Scientist: The target is an HPt domain-containing protein from Gemmatimonadota.

Target sequence: MDLSQYAELFLAESREHLSACNQLLLEWERQPAGLTPVSGLFRAVHTVKGMAATMGYARVTDLAHRMESLLDVLRRGAHPATDQLLQLLFRARDALERAVELSVVGRERELEVAEIVADLEHAALRVAAGKVGTPAEAPSEAGGRSSRRRRRAAWCR

Starting binder: DEEEEEEAEELAEKVEELVEKALEAVKEGVSEEVIEEIMDEVFEVFDEVEELEEEVEEEEGSEALEEGIDFLKDILEMIVMVLKRLQERARRR

The predicted pose of the binder on its target:
């Protein structure tokens, strides 16, 4: 077996949560005003994020975090499903599944997630501003990338 | 310090054994009684890990040892998530 038992446990449990996400997205598609599917999606992605962080799978953690952020604003605002949001979330779920599978075999560097992460971030901003954004339009940099937004190293310790 | 590292290694072996039991339970679909037995073992090991954690904090243990203990606790929590899912499915039958 090429996987550690820890990675195998992570893979097995993550697949259950991602399968649940697929079913919840289909349910939300059928009932766009339903709050239950969005809450379930948020919890499943939150759990995958936590498990990925434990395993040190940074790309899974980052993608799950971005997806979680979008789901959080949708949940808090009771935002109904739209075709654009559903398409984005199905793409994100698929990307997350690929990220999980590549990470457990040590191939996460092969994953390209910049586009889906940008789309998730753009959608979260548009929903928070009261607009339903299309994830296909990459956000233009509204303030530029300046040194004013220096990241502080979080000294977790 | 060396004694704490040996204890951590013993606990890591117990956690690995519990991971194996959890994976077998996922693959074979075990009874609710077996799930509960594994869960009891998980909580016993979790208590032992917490006792070690307290000893390490009192003795100003190394950062590596503290990180190892945190990892074991996180794995035990993942096992609990797996077992609770299996338990829920068993109760629906």
């Amino acid at each position: 077996m090429d996987l550690s038992q820890y990675a195998e446990l992570f893979l097995a449990e993550s697949r259950e949560h991602l399968s649940a996400c697929n079913q919840l997205l289909l349910e939300w598609e059928r009932q766009p005003a339903g709050l239950t599917p969005v809450s379930g999606l948020f919890r499943a992605v939150h759990t995958v994020k936590g498990m990925a962080a434990t395993m040190g799978y940074a790309r899974v953690t980052d993608l799950a975090h971005r997806m979680e952020s979008l789901l959080d604003v949708l949940r808090r605002g009771a935002h109904p499903a739209t075709d654009q949001l559903l398409q984005l979330l199905f793409r994100a779920r698929d990307a997350l599944e690929r990220a999980v599978e590549l990470s457990v075999v040590g191939r996460e560097r092969e994953l390209e997630v910049a586009e889906i992460v940008a789309d998730l971030e753009h959608a979260a901003l548009r929903v928070a501003a009261g607009k339903v954004g299309t994830p296909a339009e990459a956000p233009s940099e509204a303030g530029g990338r300046s040194s004013r937004r220096r990241r502080r190293a979080a000294w977790c310790r | 310090d060396e004694e704490e590292e040996e204890e951590a290694e013993e606990l890591a072996e117990k956690v690995e054994e519990l991971v194996e039991k959890a994976l077998e339970a996922v693959k074979e679909g075990v009874s609710e009684e077996v799930i509960e037995e594994i869960m009891d073992e998980v909580f016993e090991v979790f208590d032992e890990v917490e006792e070690l954690e307290e000893e390490v904090e009192e003795e100003e243990g190394s950062e590596a040892l503290e990180e190892g203990i945190d990892f074991l606790k996180d794995i035990l929590e993942m096992i609990v998530m797996v077992l609770k899912r299996l338990q829920e499915r068993a109760r629906r039958r």

Colleague: Every structure and outcome here is computed by prediction, not measured.

Scientist: What do Ala22→Glu, Met78→Phe, Met81→Gln and Val82→Lys do to the binder? Ala22 grazes target Leu9, Met78 nestles among Leu9, Phe10, Met51, Thr54 and Met55, Met81 meets Thr47 and Met51, and Val82 meets Leu9 and Glu13.

Colleague: Predicted binding is greatly reduced, with no reliable placement. This largely greasy patch may resist added charge and bulk.

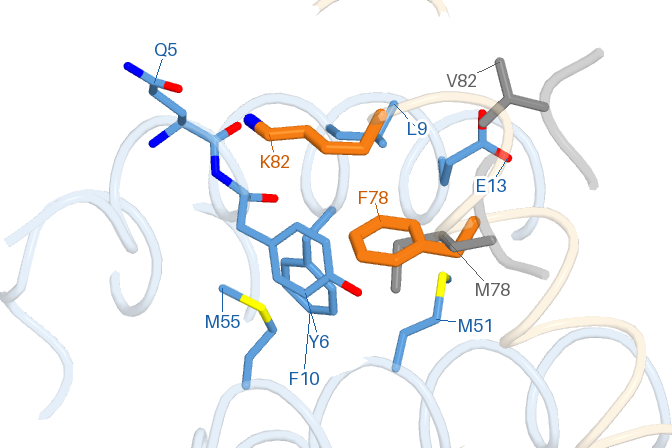
Met78→Phe and Val82→Lys near target Leu9, Glu13 and Met51, with old side chains gray, new ones orange and target residues blue. These views use one predicted model apiece and draw its polar contacts as dashes; the text counts only contacts that most of the models share.

Scientist: And Glu16→Asp, Glu20→Ile, Glu63→Lys and Phe71→Ala? Glu16 brushes target Gln5 and Tyr6, Glu20 hydrogen-bonds to Gln5, Glu63 lacks contacts, and Phe71 leans on Tyr6 and Thr54.

Colleague: Predicted binding is sharply reduced, and the binder shifts. Asp16 hydrogen-bonds to target Tyr6, but Ile20 cannot keep the Gln5 bond and Ala71 loses contact. Those losses probably outweigh the gain.

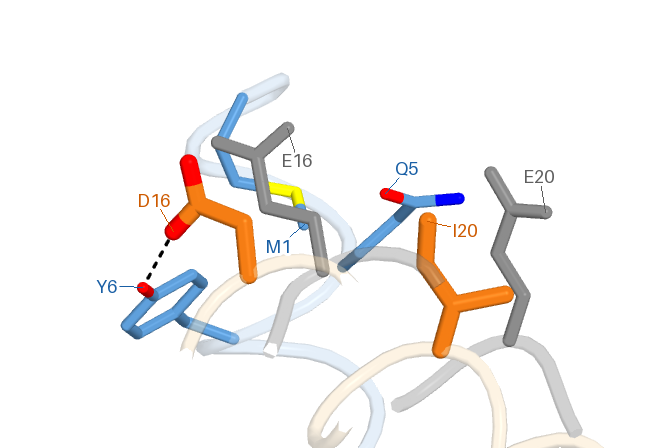
Glu16→Asp and Glu20→Ile beside target Met1, Gln5 and Tyr6.

Scientist: What about Ile79→Val, Val80→Ile and Met81→Ile? Ile79 skims target Leu9, Val80 has no steady partner, and Met81 covers Thr47 and Met51.

Colleague: Predicted binding is improved, making this the best design so far. Ile81 keeps methionine's partners and adds target Glu13, while the other swaps add no contacts. Its branched shape may fit better, though it isn't tested alone.

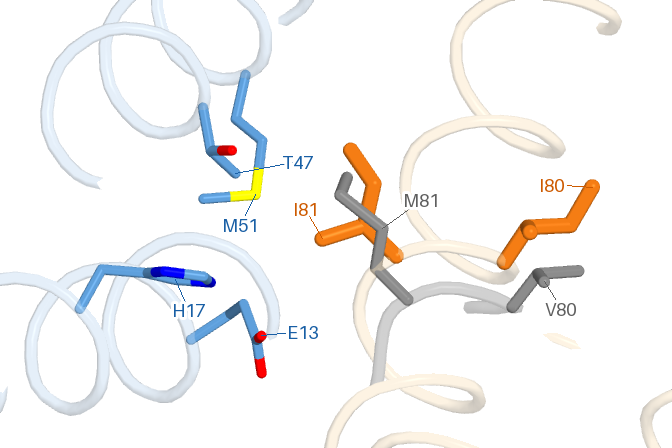
Met81→Ile and Val80→Ile with target Glu13, Thr47 and Met51.

Scientist: From there, Leu23→Met, Val26→Ser, Asp74→Tyr and Ile75→Thr? Leu23 lies against target Gln5, Glu8 and Leu9, Val26 grazes Leu9 and Ala12, Asp74 meets Thr54, and Ile75 meets Tyr6.

Colleague: Predicted binding is heavily reduced, and the arrangement is uncertain. Serine and threonine remove hydrophobic surface, and tyrosine may crowd target Thr54.

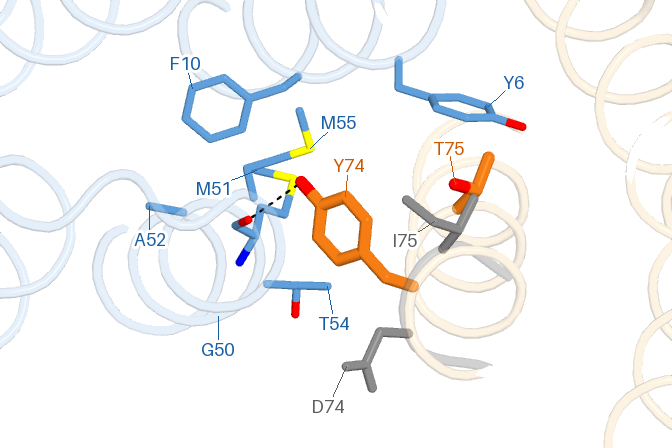
Asp74→Tyr and Ile75→Thr near target Tyr6 and Thr54.

Scientist: How about Ala22→Arg, Phe71→Met, Val79→Ile and Arg85→Gln? Ala22 touches target Leu9, Val79 only faintly, Phe71 meets Tyr6, and Arg85 forms salt bridges with Glu13 and Glu16.

Colleague: Predicted binding is essentially unchanged, so the swaps are dropped. The binder sits differently, with Arg22 pairing with target Glu121 and Met71 meeting Ala124, Leu125 and Ala128. That hardly shows the original site tolerates them.

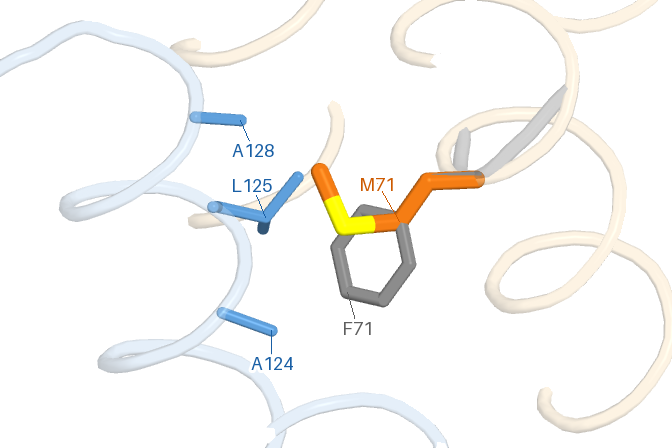
Phe71→Met with target Ala124, Leu125 and Ala128.

Scientist: And Glu20→Asp, Ile75→Leu and Ile81→Asp? Glu20 rests on target Gln5, Ile75 on Tyr6, and Ile81 on Glu13, Thr47 and Met51.

Colleague: Predicted binding is strongly reduced. Leu75 keeps target Tyr6, but Asp20 scarcely reaches Gln5 and Asp81 loses Met51. Replacing a greasy contact with negative charge beside target Glu13 is the likeliest cost.

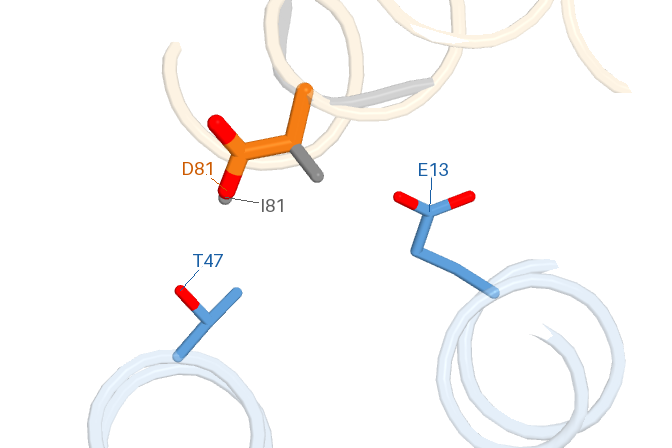
Ile81→Asp beside target Glu13 and Thr47.

Scientist: What of Ala12→Ile with Glu16→Asp? Binder Ala12 has no lasting contact, and Glu16 only brushes target Gln5 and Tyr6.

Colleague: Predicted binding is improved, and both swaps join the best design so far. Ile12 meets target Met1, while Asp16 hydrogen-bonds to Tyr6 and the backbone of Met1 and Asp2. Together they seem to secure the target's N-terminus. Asp16 appeared in an earlier setback, so accompanying swaps matter.

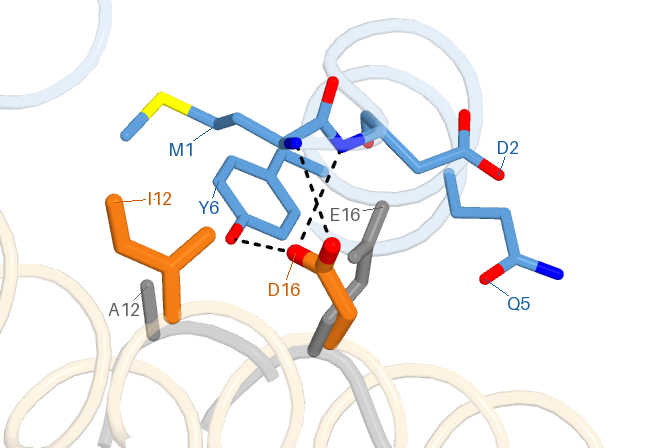
Glu16→Asp and Ala12→Ile with target Met1, Asp2 and Tyr6.

Scientist: Then Phe71→Tyr, Ile75→Pro, Val82→Leu and Arg85→Lys? Phe71 touches target Met1, Leu3 and Tyr6, Ile75 touches Tyr6 and Thr54, Val82 meets Leu9 and Glu13, and Arg85 bridges Glu13 and Glu16.

Colleague: Predicted binding is greatly reduced, leaving no trustworthy complex. Proline is a natural suspect, since it disrupts the backbone hydrogen bonding that the binder's third helix needs.

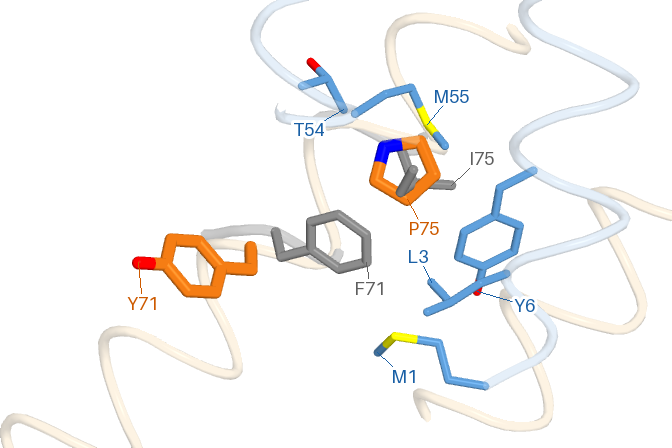
Phe71→Tyr and Ile75→Pro near target Leu3, Tyr6 and Thr54.

Scientist: What about Leu23→Arg, Asp74→Leu and Val82→Thr? Leu23 contacts target Glu8 and Leu9, Asp74 contacts Thr54, and Val82 contacts Leu9 and Glu13.

Colleague: Predicted binding is much reduced, despite new polar bonds from Arg23 to target Gln5 and Glu8, and from Thr82 to Glu13. Leu74 still meets Thr54. Position 23 gives up target Leu9 and Asp16 loses its backbone bonds, which may cost more.

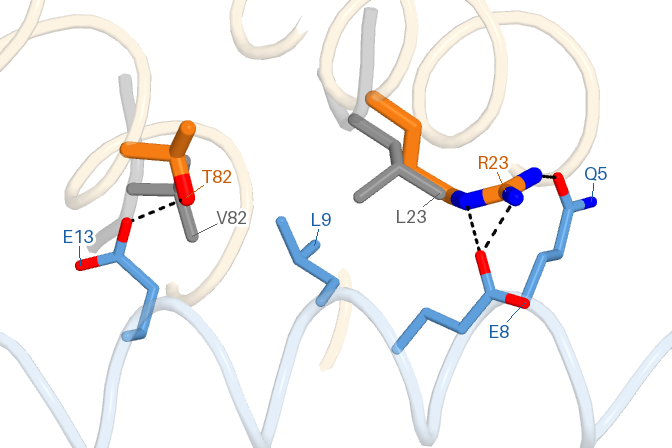
Leu23→Arg and Val82→Thr with target Gln5, Glu8, Leu9 and Glu13.

Scientist: And Val15→Leu, Asp16→Met and Asp74→Leu? Val15 skims target Tyr6, Asp16 bonds to Tyr6 and the N-terminal backbone, and Asp74 meets Thr54.

Colleague: Predicted binding is sharply reduced. Leu15 makes no steady contact and Leu74 keeps target Thr54. Met16 touches Met1 but cannot replace aspartate's hydrogen bonds, plausibly the main loss.

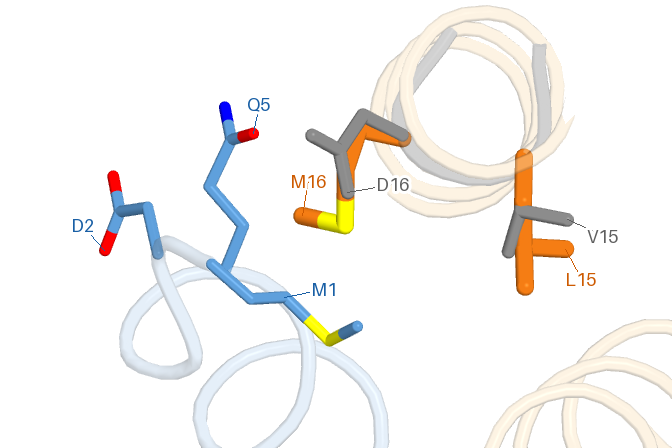
Asp16→Met and Val15→Leu near target Met1, Asp2 and Gln5.

Scientist: How do Glu20→Ala, Asp74→Gly, Met78→Ile and Val82→Thr fare? Glu20 meets target Gln5, Asp74 meets Thr54, Met78 touches Phe10 and Met51, and Val82 touches Leu9 and Glu13.

Colleague: Predicted binding is improved, and this becomes the best design so far. The binder shifts, with Ile78 contacting target Leu9, Met51, Thr54 and Met55, and Thr82 hydrogen-bonding to Glu13 while keeping Leu9. Ala20 and Gly74 make little contact, perhaps leaving room to settle. No single swap can take credit.

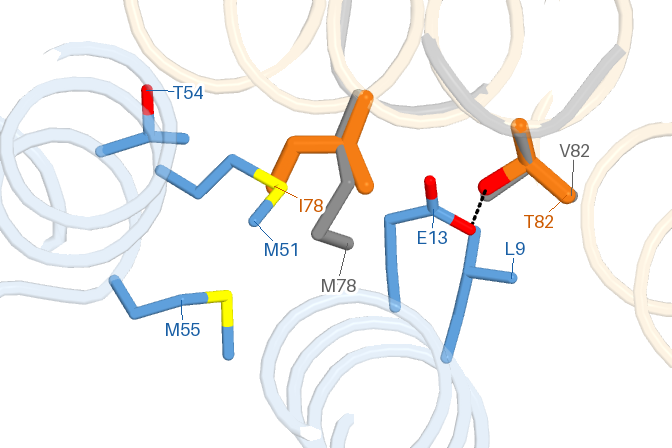
Met78→Ile and Val82→Thr with target Leu9, Glu13, Met51, Thr54 and Met55.

Scientist: On that design, Asp16→Met, Gly68→Ile and Thr82→His? Asp16 bonds to target Asp2's backbone and Tyr6, Gly68 has no partner, and Thr82 meets Leu9 and Glu13.

Colleague: Predicted binding is reduced. His82 keeps both partners, but Met16 merely rests on target Tyr6, and binder Lys27 loses its salt bridge to Glu8. Again, aspartate's bonds seem to matter.

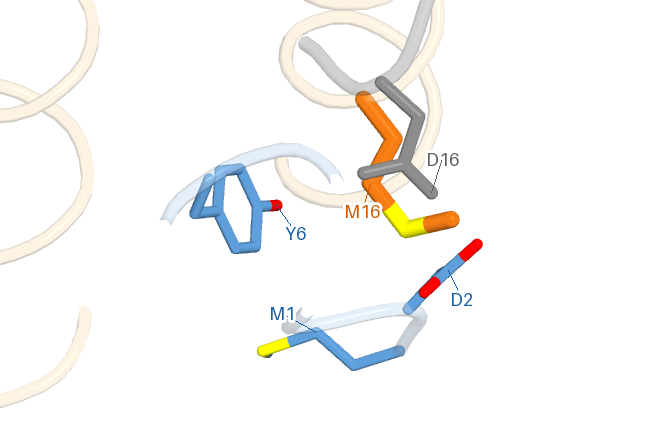
Asp16→Met beside target Met1, Asp2 and Tyr6.

Scientist: And Val15→Thr, Phe43→His and Gly68→Leu? Only Val15 has a steady contact, with target Tyr6.

Colleague: Predicted binding is about unchanged, and the swaps aren't kept. Thr15 grazes target Tyr6, Leu68 grazes Met1, and His43 stays clear. These positions appear peripheral.

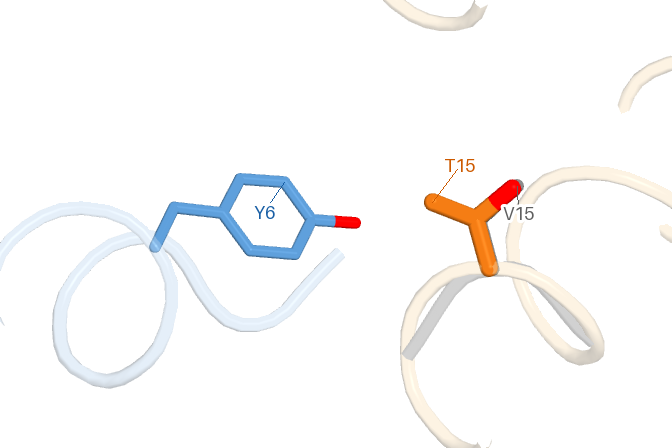
Val15→Thr beside target Tyr6.

Scientist: What about Ala22→Val, Leu23→Lys and Gly74→Tyr? Ala22 brushes target Leu9, Leu23 lies against Gln5, Glu8 and Leu9, and Gly74 brushes Thr54.

Colleague: Predicted binding is greatly reduced, with no dependable placement. Lysine may suit target Leu9 poorly, and the larger side chains at 22 and 74 may not fit.

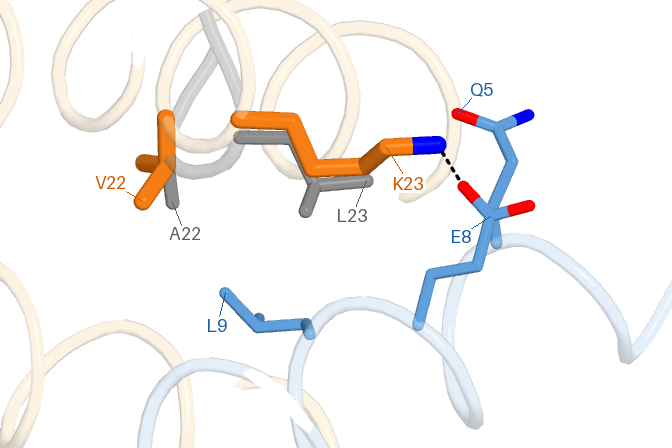
Leu23→Lys and Ala22→Val near target Gln5, Glu8 and Leu9.

Scientist: And Glu67→Asp, Phe71→Tyr, Leu72→Tyr and Arg85→Ile? Glu67 and Leu72 lack contacts, Phe71 meets target Met1, Leu3 and Tyr6, and Arg85 pairs with Glu13 and Glu16.

Colleague: Predicted binding is heavily reduced, and how the binder sits is unclear. Isoleucine cannot form those salt bridges, and Tyr71 may bring a hydroxyl into greasy surroundings.

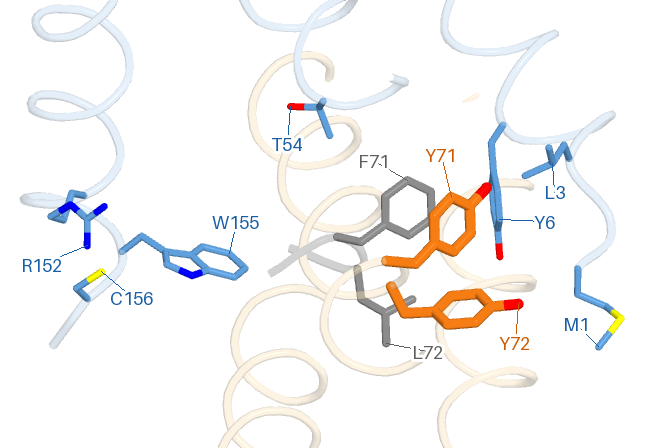
Phe71→Tyr and Leu72→Tyr with target Met1, Leu3 and Tyr6.

Scientist: How about Leu23→Tyr, Gly68→Leu, Arg85→Tyr and Arg89→Lys? Leu23 touches target Gln5, Glu8 and Leu9, Gly68 is free, Arg85 pairs with Glu13 and Glu16, and Arg89 with Glu16.

Colleague: Predicted binding is strongly reduced. The binder shifts, Tyr23 trades target Gln5 for Ala12, and the salt bridges from positions 27, 85 and 89 disappear. That loss is a likelier cause than Leu68, which was tolerated before.

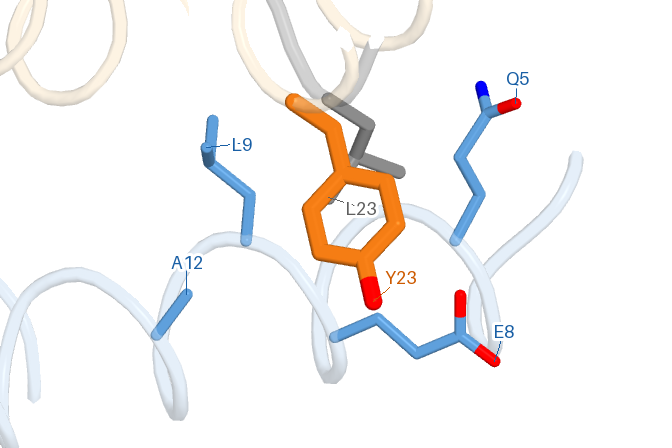
Leu23→Tyr with target Gln5, Glu8, Leu9 and Ala12.

Scientist: Which design comes out best overall?

Colleague: The one carrying Ala12→Ile, Glu16→Asp, Glu20→Ala, Asp74→Gly, Met78→Ile, Ile79→Val, Val80→Ile, Met81→Ile and Val82→Thr. Its predicted binding is greatly improved over the start, with a confidently modelled interface.

Its sequence: DEEEEEEAEELIEKVDELVAKALEAVKEGVSEEVIEEIMDEVFEVFDEVEELEEEVEEEEGSEALEEGIDFLKGILEIVIITLKRLQERARRR

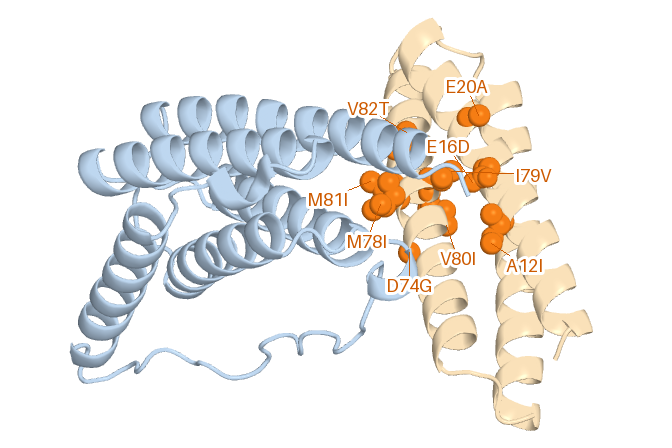
The final complex, with the target pale blue, the binder pale orange and changed side chains as orange spheres.

Scientist: So what does this target want from a binder?

Colleague: The predictions favor a hydrophobic center on the binder's first and third helices: Val19, Leu23, Phe71 and Ile75 around target Tyr6 and Leu9, with Ile78 and Ile81 against Met51. Ile12 and a hydrogen-bonding Asp16 hold the target's N-terminus. At the rim, they favor Lys27 facing target Glu8, Thr82 bonding to Glu13, and Arg85 and Arg89 by the acidic Glu13 and Glu16.

They disfavor charged or polar replacements in the center, methionine at 16, bulk at 74, proline at 75 and loss of the rim's salt bridges. Since the swaps came in groups, each preference remains an inference.